Antibody replacements and their predicted effects on binding to Q0ATU2

The target is the protein with UniProt accession Q0ATU2: MLDKKARIRTSREYRNVFEKGKRLSGRFLIIYYVENALDNNRFGFITNKKIGMAVIRNRIKRQLRAIVREYQGQVKNKHDIVLVARAGIGKSSFEGMEKDYIAIMKKAGLFARNANKID

The starting antibody Fv, with VH and VL each numbered sequentially, is: VH: EVQLVESGGGLVQPGGSLRLSCAASGFTVSSNEMNWVRQAPGKGLEWVSIIYRRGSTMYADWAKGRFTISRDNSKNTLYLQMNSLRAEDTAVYYCAREGSPTLWYFDYWGQGTLVTVSS VL: AYDMTQSPSTLSASVGDRVTITCQASQSIDSMLAWYQQKPGKAPKLLIHDASSLESGVPSRFKGSGSGTEFTLTISSLQPDDFATYYCQQMDEYEGTAYTFGGGTKVEIK

In silico complex, binder last:
Amino acid sequence: MLDKKARIRTSREYRNVFEKGKRLSGRFLIIYYVENALDNNRFGFITNKKIGMAVIRNRIKRQLRAIVREYQGQVKNKHDIVLVARAGIGKSSFEGMEKDYIAIMKKAGLFARNANKID
Amino acid sequence: EVQLVESGGGLVQPGGSLRLSCAASGFTVSSNEMNWVRQAPGKGLEWVSIIYRRGSTMYADWAKGRFTISRDNSKNTLYLQMNSLRAEDTAVYYCAREGSPTLWYFDYWGQGTLVTVSS
Amino acid sequence: AYDMTQSPSTLSASVGDRVTITCQASQSIDSMLAWYQQKPGKAPKLLIHDASSLESGVPSRFKGSGSGTEFTLTISSLQPDDFATYYCQQMDEYEGTAYTFGGGTKVEIK
């Protein structure tokens, strides 16, 4: 579970990311990201009704939160980041979402320089 | 240095069983997603199975119920138990490592072990 | 399972030729495609990951491109060491299928 400080909470905060942020698409995810004026990162999660029924959307949100929590220590600070689930994500495995997240975050340049030390 | 060495291949009759081993060195086998990939004589590469670093597994549809991927972390070894073998299972079997963390492409391969299923 | 169509299946070329190999996915895989080289009797060797990222130690004459459903591997000036079979691989990670390989392209000396 992400810390309350690390959550995008208001419609205004979400709108700022969508309006001012950069957008990158992956296989299962789209990210929007923008620099913030805080000392920390904040994350938001969007699953719309096209993804599936509420049970499926809730599963996907839980999985994405778990993925973000696992790698949050590697993310460069001072960013607001919104993860948007793409159509078709409901058929993806947890590991597929995880691999997509890692690839998209590397492409965005959002991992710190020492992200490769896990080897 | 990373090395993967397969063993346990050989000649077996249809309906028989074999257990393949892949001895890993230069990394901890449970730290990476590990895969089996096969290649029938004169044919292309075919994905067989994966064991994820968290311990879950996935199989190609044709392998389900017949093949079991596993690992022994104390021996740093990956296994493929193959049961109910058929002529079409004749192939060189490779073990392959996905790069860390949670990469999806295979950065190291063993040299393979030949399985021949023939009466 | 998802299809990965690789073409051509065999290609004859001379040293110095520019060679292009194509892989097509049945649905968008963004840039999640890798290329491997395999010489007879040897294990495959990773050349390119994420469609266009060259693996360390791979000669710069190898170039990957593409996104979505269509991808190419280009060898700008074929060398004697490049006569081999090439495979693409996509990341699936759907239930029942983690990865899919293309059928392979054998590059032969003319």
């Amino acid at each position: 579970m992400l810390d309350k400080k690390a959550r995008i909470r208001t419609s205004r905060e979400y709108r700022n990311v969508f309006e001012k942020g950069k957008r990158l698409s992956g296989r299962f995810l789209i990210i929007y990201y923008v620099e913030n004026a805080l000392d920390n990162n904040r994350f938001g999660f969007i699953t719309n009704k096209k993804i599936g029924m509420a049970v499926i959307r809730n599963r996907i949100k839980r999985q994405l939160r778990a993925i973000v929590r696992e790698y949050q220590g590697q993310v460069k600070n001072k960013h607001d980041i919104v993860l948007v689930a793409r159509a078709g994500i409901g058929k993806s495995s947890f590991e597929g979402m995880e691999k997509d997240y890692i690839a998209i975050m590397k492409k965005a340049g959002l991992f710190a320089r020492n992200a490769n030390k896990i080897d | 240095e990373v090395q993967l060495v397969e063993s346990g291949g050989g000649l077996v009759q249809p309906g028989g069983s074999l257990r393949l081993s892949c001895a890993a060195s230069g990394f901890t086998v449970s730290s990476n997603e590990m895969n089996w990939v096969r290649q029938a004589p004169g044919k292309g590469l075919e994905w067989v199975s994966i064991i994820y670093r968290r311990g879950s597994t996935m199989y190609a549809d044709w392998a389900k119920g017949r093949f079991t991927i596993s690992r022994d972390n104390s021996k740093n070894t990956l296994y493929l138990q193959m049961n109910s073998l058929r002529a079409e299972d004749t192939a060189v079997y490779y073990c392959a490592r996905e790069g860390s963390p949670t990469l999806w492409y295979f950065d190291y391969w063993g040299q393979g072990t030949l399985v021949t299923v023939s009466s | 399972a998802y299809d990965m169509t690789q073409s051509p299946s065999t290609l004859s070329a001379s040293v110095g030729d520019r060679v292009t190999i194509t892989c097509q996915a049945s649905q968008s895989i963004d840039s999640m495609l890798a290329w491997y080289q395999q010489k007879p009797g040897k294990a495959p060797k990773l050349l390119i990951h994420d469609a266009s990222s060259l693996e360390s130690g791979v000669p710069s004459r190898f170039k990957g491109s593409g996104s979505g459903t269509e991808f190419t591997l280009t060898i700008s000036s074929l060398q004697p060491d490049d006569f081999a079979t090439y495979y693409c691989q996509q990341m699936d990670e759907y239930e029942g299928t983690a990865y899919t390989f293309g059928g392979g392209t054998k590059v032969e000396i003319k």

All structures and binding outcomes here come from prediction, and none has been measured.

The first mutant is VH R53D, and the modelled interaction gets much weaker. In the starting design, this CDR-H2 arginine forms salt bridges with target E70 and E98 and a hydrogen bond to target Y71. With aspartate, the antibody cannot be placed reliably, probably because a negative charge now faces an acidic patch. The arginine stays.

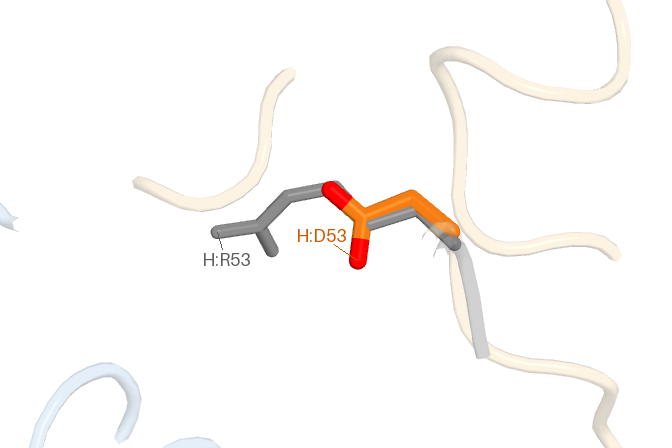
VH R53D, with the old side chain gray and the new one orange; target residues, blue in other close-ups, are too distant to be drawn. Here and below, any dashes link polar atoms that lie close in one sampled model; a bond that most other predictions lack is treated as absent in the text.

VL D92I, in CDR-L3, leaves the modelled interaction about the same. The aspartate forms a salt bridge with target R27, which isoleucine only grazes. The antibody shifts, however, bringing VH R53 against target I118 and VH R54 against target F94 and E98. These contacts may offset the loss. The starting design remains the best design so far.

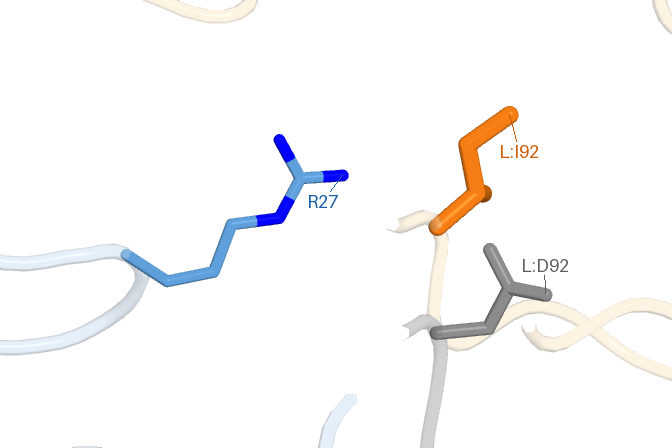
VL D92I beside target R27.

With VH M58D, the modelled interaction weakens sharply. This CDR-H2 methionine has no consistent target partner, so lost contacts do not explain why the mutant lacks a dependable binding pose. The replacement is dropped.

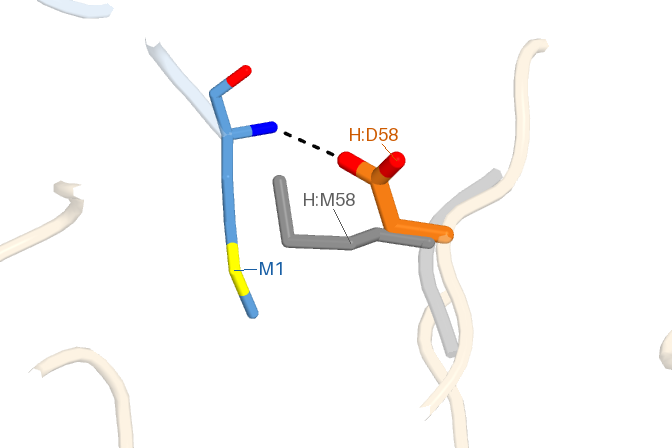
VH M58D, shown with target M1.

VH M58E, at the same position, makes the modelled interaction stronger. Where methionine had no steady contact, glutamate forms a salt bridge with target R27 and hydrogen bonds to the side chain and backbone of target S93. As the pose adjusts, VH R54 trades its salt bridge with target E70 for one with target E95, and VL D30 gains a hydrogen bond to the backbone of target S25. Aspartate has the same charge, so the extra reach of glutamate probably matters. This mutant becomes the best design so far.

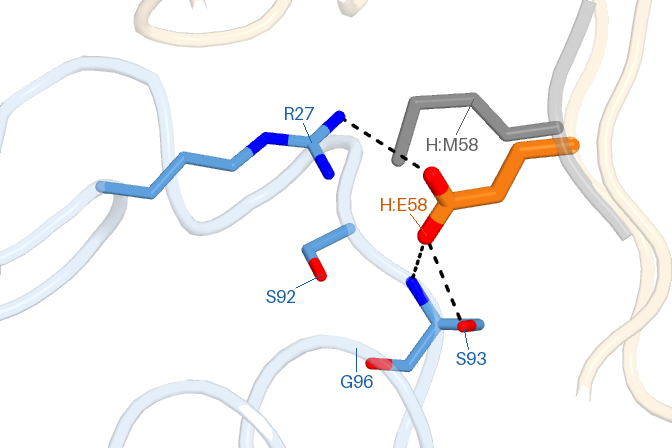
VH M58E with target R27, S92, S93 and G96.

Adding VH G55T gives a much weaker modelled interaction. The glycine only brushes target E95, yet no convincing complex emerges with threonine. Glycine allows backbone angles that branched residues resist, so the replacement may distort CDR-H2. Glycine is retained.

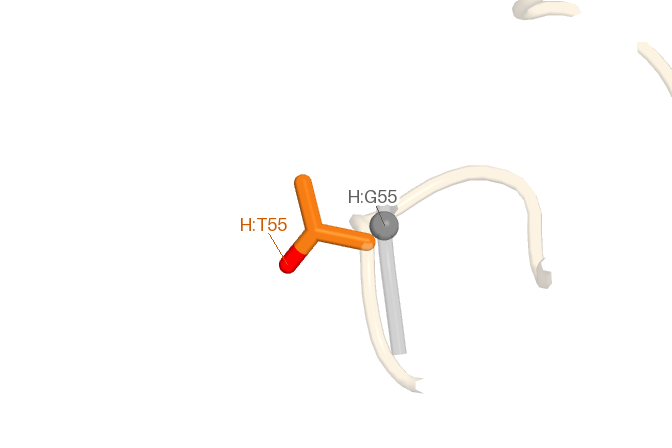
VH G55T, with no target residue near enough to be drawn.

Next is VL M32Y in CDR-L1, for which the modelled interaction gets weaker. Methionine rests against target G26. Tyrosine keeps that contact, adds packing with target S25 and K107, and hydrogen bonds to the S25 backbone. The antibody also moves: CDR-H3 gains contacts, but VH R54 loses its salt bridge with target E95 and VH E58 its hydrogen bonds with target S93. The losses may outweigh the gains, and tyrosine is not kept.

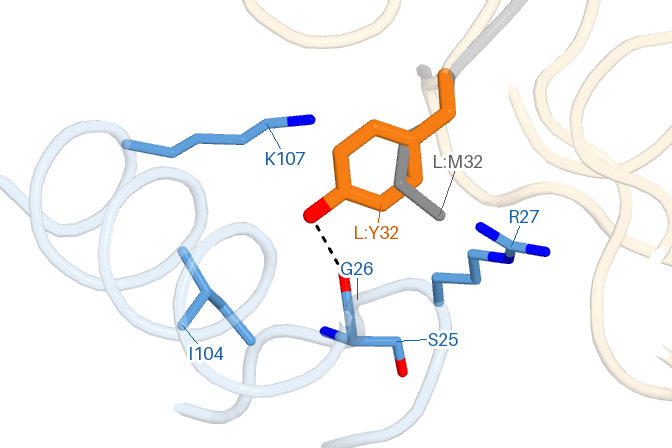
VL M32Y with target S25, G26, R27, I104 and K107.

The modelled interaction gets stronger with VL M32W. Like tyrosine, tryptophan hydrogen bonds to the backbone of target S25, but its larger ring lies against A103, I104 and K107 on a target helix. VH E58 again loses its hydrogen bonds with target S93, so that loss alone cannot explain the tyrosine result. The difference plausibly lies in fuller packing against the helix without a change of pose. VL M32W joins VH M58E in the best design so far.

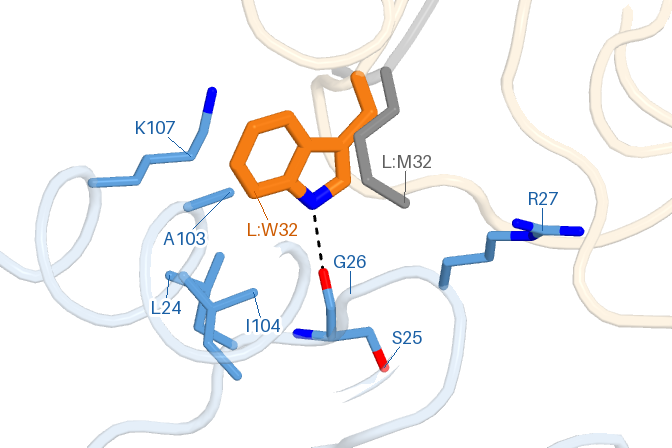
VL M32W among target residues including S25, G26, A103, I104 and K107.

The mutant VH W104S + VL W32E + VL E93L greatly weakens the modelled interaction. Beforehand, VH W104 lies against target R27, K99, D100 and A103, VL W32 covers the helix, and VL E93 forms a salt bridge with target R86. Afterward, there is no trustworthy pose. Removing large rings along with a charge pair probably strips away too much, though the blame cannot be divided. None of these replacements is carried forward.

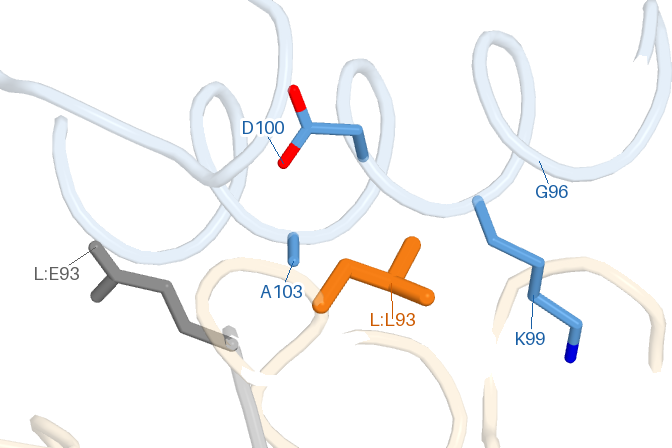
The VL E93L replacement, shown with target G96, K99, D100 and A103.

For VH E58F + VH L103M + VL W32E, the modelled interaction is also far weaker. The replaced residues supplied the salt bridge from VH E58 to target R27, the packing of VH L103 against target K99 and A103, and the helix contacts of VL W32. The mutant's placement is too uncertain to assign new contacts. VL W32E is a suspect because it also appears in the previous mutant, but it is never tested alone. The best design so far is unchanged.

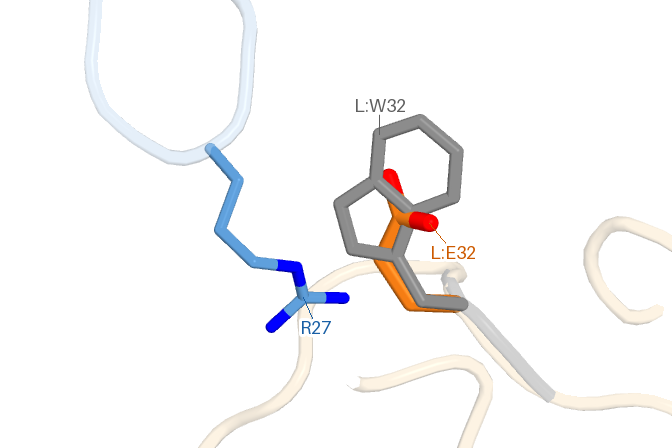
The VL W32E replacement, shown with target R27.

VH W104Y + VL M91W + VL E95S strengthens the modelled interaction. In CDR-H3, tyrosine preserves the tryptophan's packing against target R27, K99, D100 and A103 and adds a hydrogen bond to D100, as suits a ring with a polar tip. In CDR-L3, VL W91 sits on target G26 and R27, as methionine did, while VL position 95 stays at the fringe near target K91. Nearby, VL E93 gains a hydrogen bond to the backbone of target A87, and VL Y94 meets target G88. No single replacement can be credited, and all three are kept.

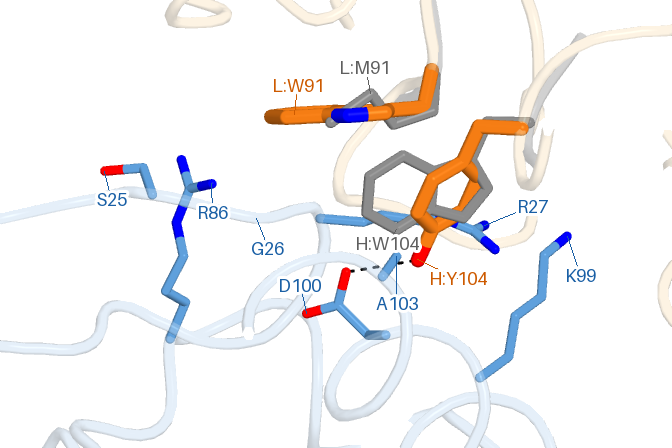
VH W104Y and VL M91W with target residues including G26, R27, K99, D100 and A103.

With VH E33Y + VH L103W, the modelled interaction gets slightly stronger. The CDR-H1 tyrosine leans on target K99, as glutamate did. The CDR-H3 tryptophan keeps leucine's contacts with target K99 and I102 but gives up A103. Elsewhere, VH P101 reaches target K106 and VL W91 reaches target R86. Aromatic rings may fit well along the hydrocarbon stem of lysine, although the small gain belongs to the pair. Both enter the best design so far.

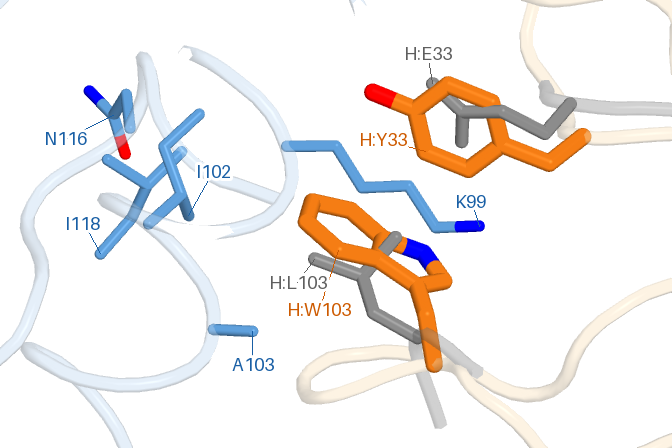
VH E33Y and VH L103W with target K99, I102, A103, N116 and I118.

VH Y52H + VH R53N makes the modelled interaction much weaker. VH Y52 hydrogen bonds to target R27 and nestles against target E95, G96 and K99, whereas VH R53 by now only skims target E95 and I118. The mutant yields no reliable pose. Losing the tyrosine seems the likelier cause, but this pair cannot establish that. Both replacements are discarded.

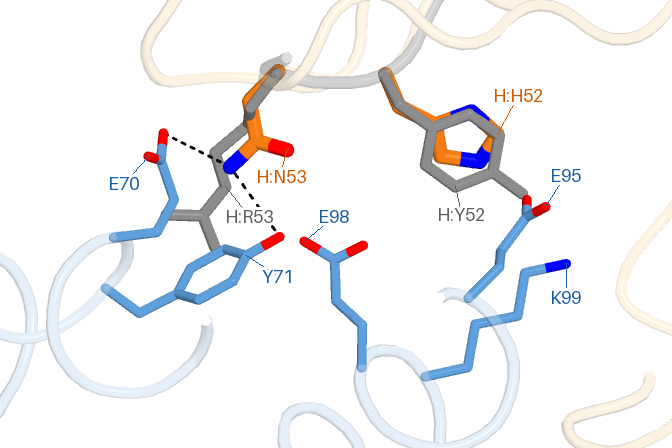
VH Y52H and VH R53N with target E70, Y71, E95, E98 and K99.

On its own, VH Y52N weakens the modelled interaction severely. No credible complex is predicted even with VH R53 intact. Asparagine can form hydrogen bonds, but is probably too short to reach target R27 and fill the ring's place against target E95, G96 and K99. Tyrosine stays.

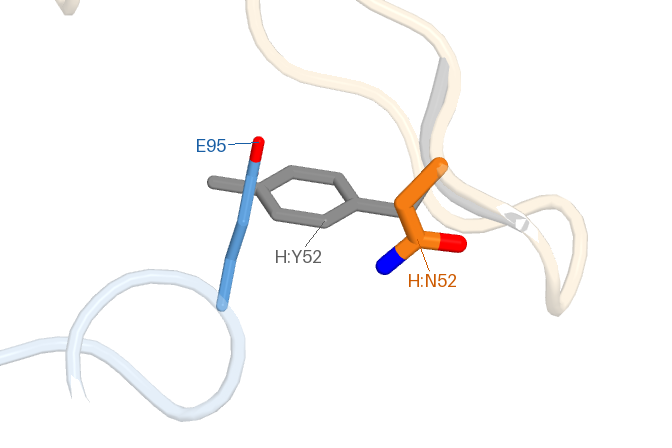
VH Y52N near target E95.

VH Y52K likewise leaves the modelled interaction far weaker. Lysine could in principle pair with target E95, but no well-defined pose replaces the one tyrosine supported. Together with the histidine and asparagine mutants, this suggests that the site needs tyrosine's broad ring, its hydroxyl, or both. The replacement is dropped.

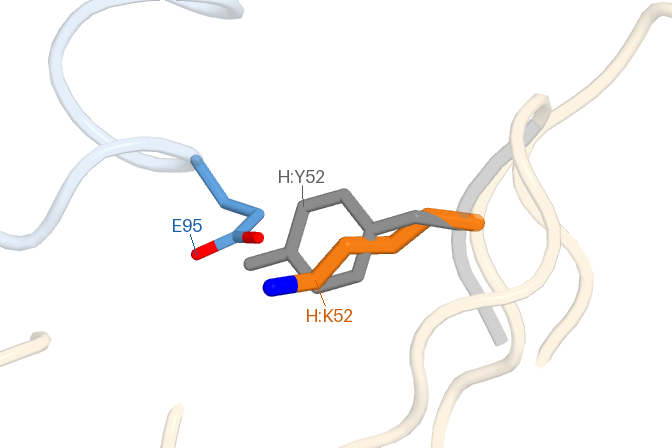
VH Y52K near target E95.

The best design overall carries VH E33Y + VH M58E + VH L103W + VH W104Y + VL M32W + VL M91W + VL E95S. Its modelled interaction is far stronger than that of the starting design, and its interface is predicted with confidence.

Its sequence is: VH: EVQLVESGGGLVQPGGSLRLSCAASGFTVSSNYMNWVRQAPGKGLEWVSIIYRRGSTEYADWAKGRFTISRDNSKNTLYLQMNSLRAEDTAVYYCAREGSPTWYYFDYWGQGTLVTVSS VL: AYDMTQSPSTLSASVGDRVTITCQASQSIDSWLAWYQQKPGKAPKLLIHDASSLESGVPSRFKGSGSGTEFTLTISSLQPDDFATYYCQQWDEYSGTAYTFGGGTKVEIK

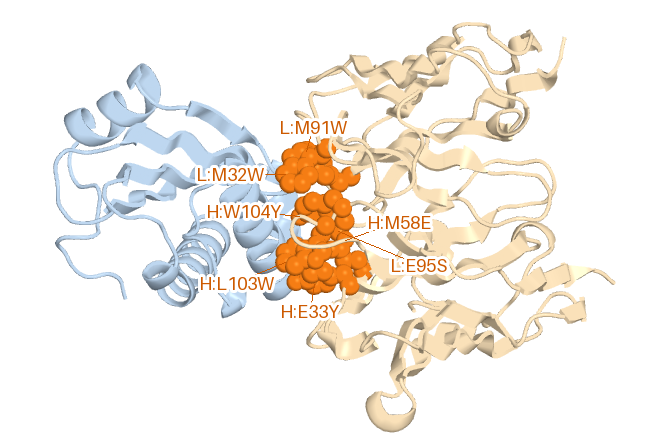
The whole final complex, with the target pale blue, the antibody pale orange and side chains that differ from the start as orange spheres.

Against this target, the predictions favor aromatic packing supported by well-placed charges. They prefer tyrosine at VH 52, between target R27 and the helical residues E95, G96 and K99, and tryptophan at VL 32, spanning target S25, A103 and K107. VH Y33, VH W103, VH Y104 and VL W91 extend the aromatic surface around target K99 and R27, although their support comes from combined replacements. Acidic side chains meet the target's basic ones: VH E58 pairs with R27, VH E98 with K99, VL D50 with K107 and VL E93 with R86. The target's acidic E95 and E98 are met by the CDR-H2 stretch of VH R54, G55 and S56.

The predictions argue against aspartate at VH 53 or VH 58, threonine in place of VH G55, asparagine or lysine at VH 52, and combinations that strip rings and salt bridges from the interface. They also distinguish between close relatives, favoring glutamate over aspartate at VH 58 and tryptophan over tyrosine at VL 32, so reach and shape appear to matter alongside chemical class.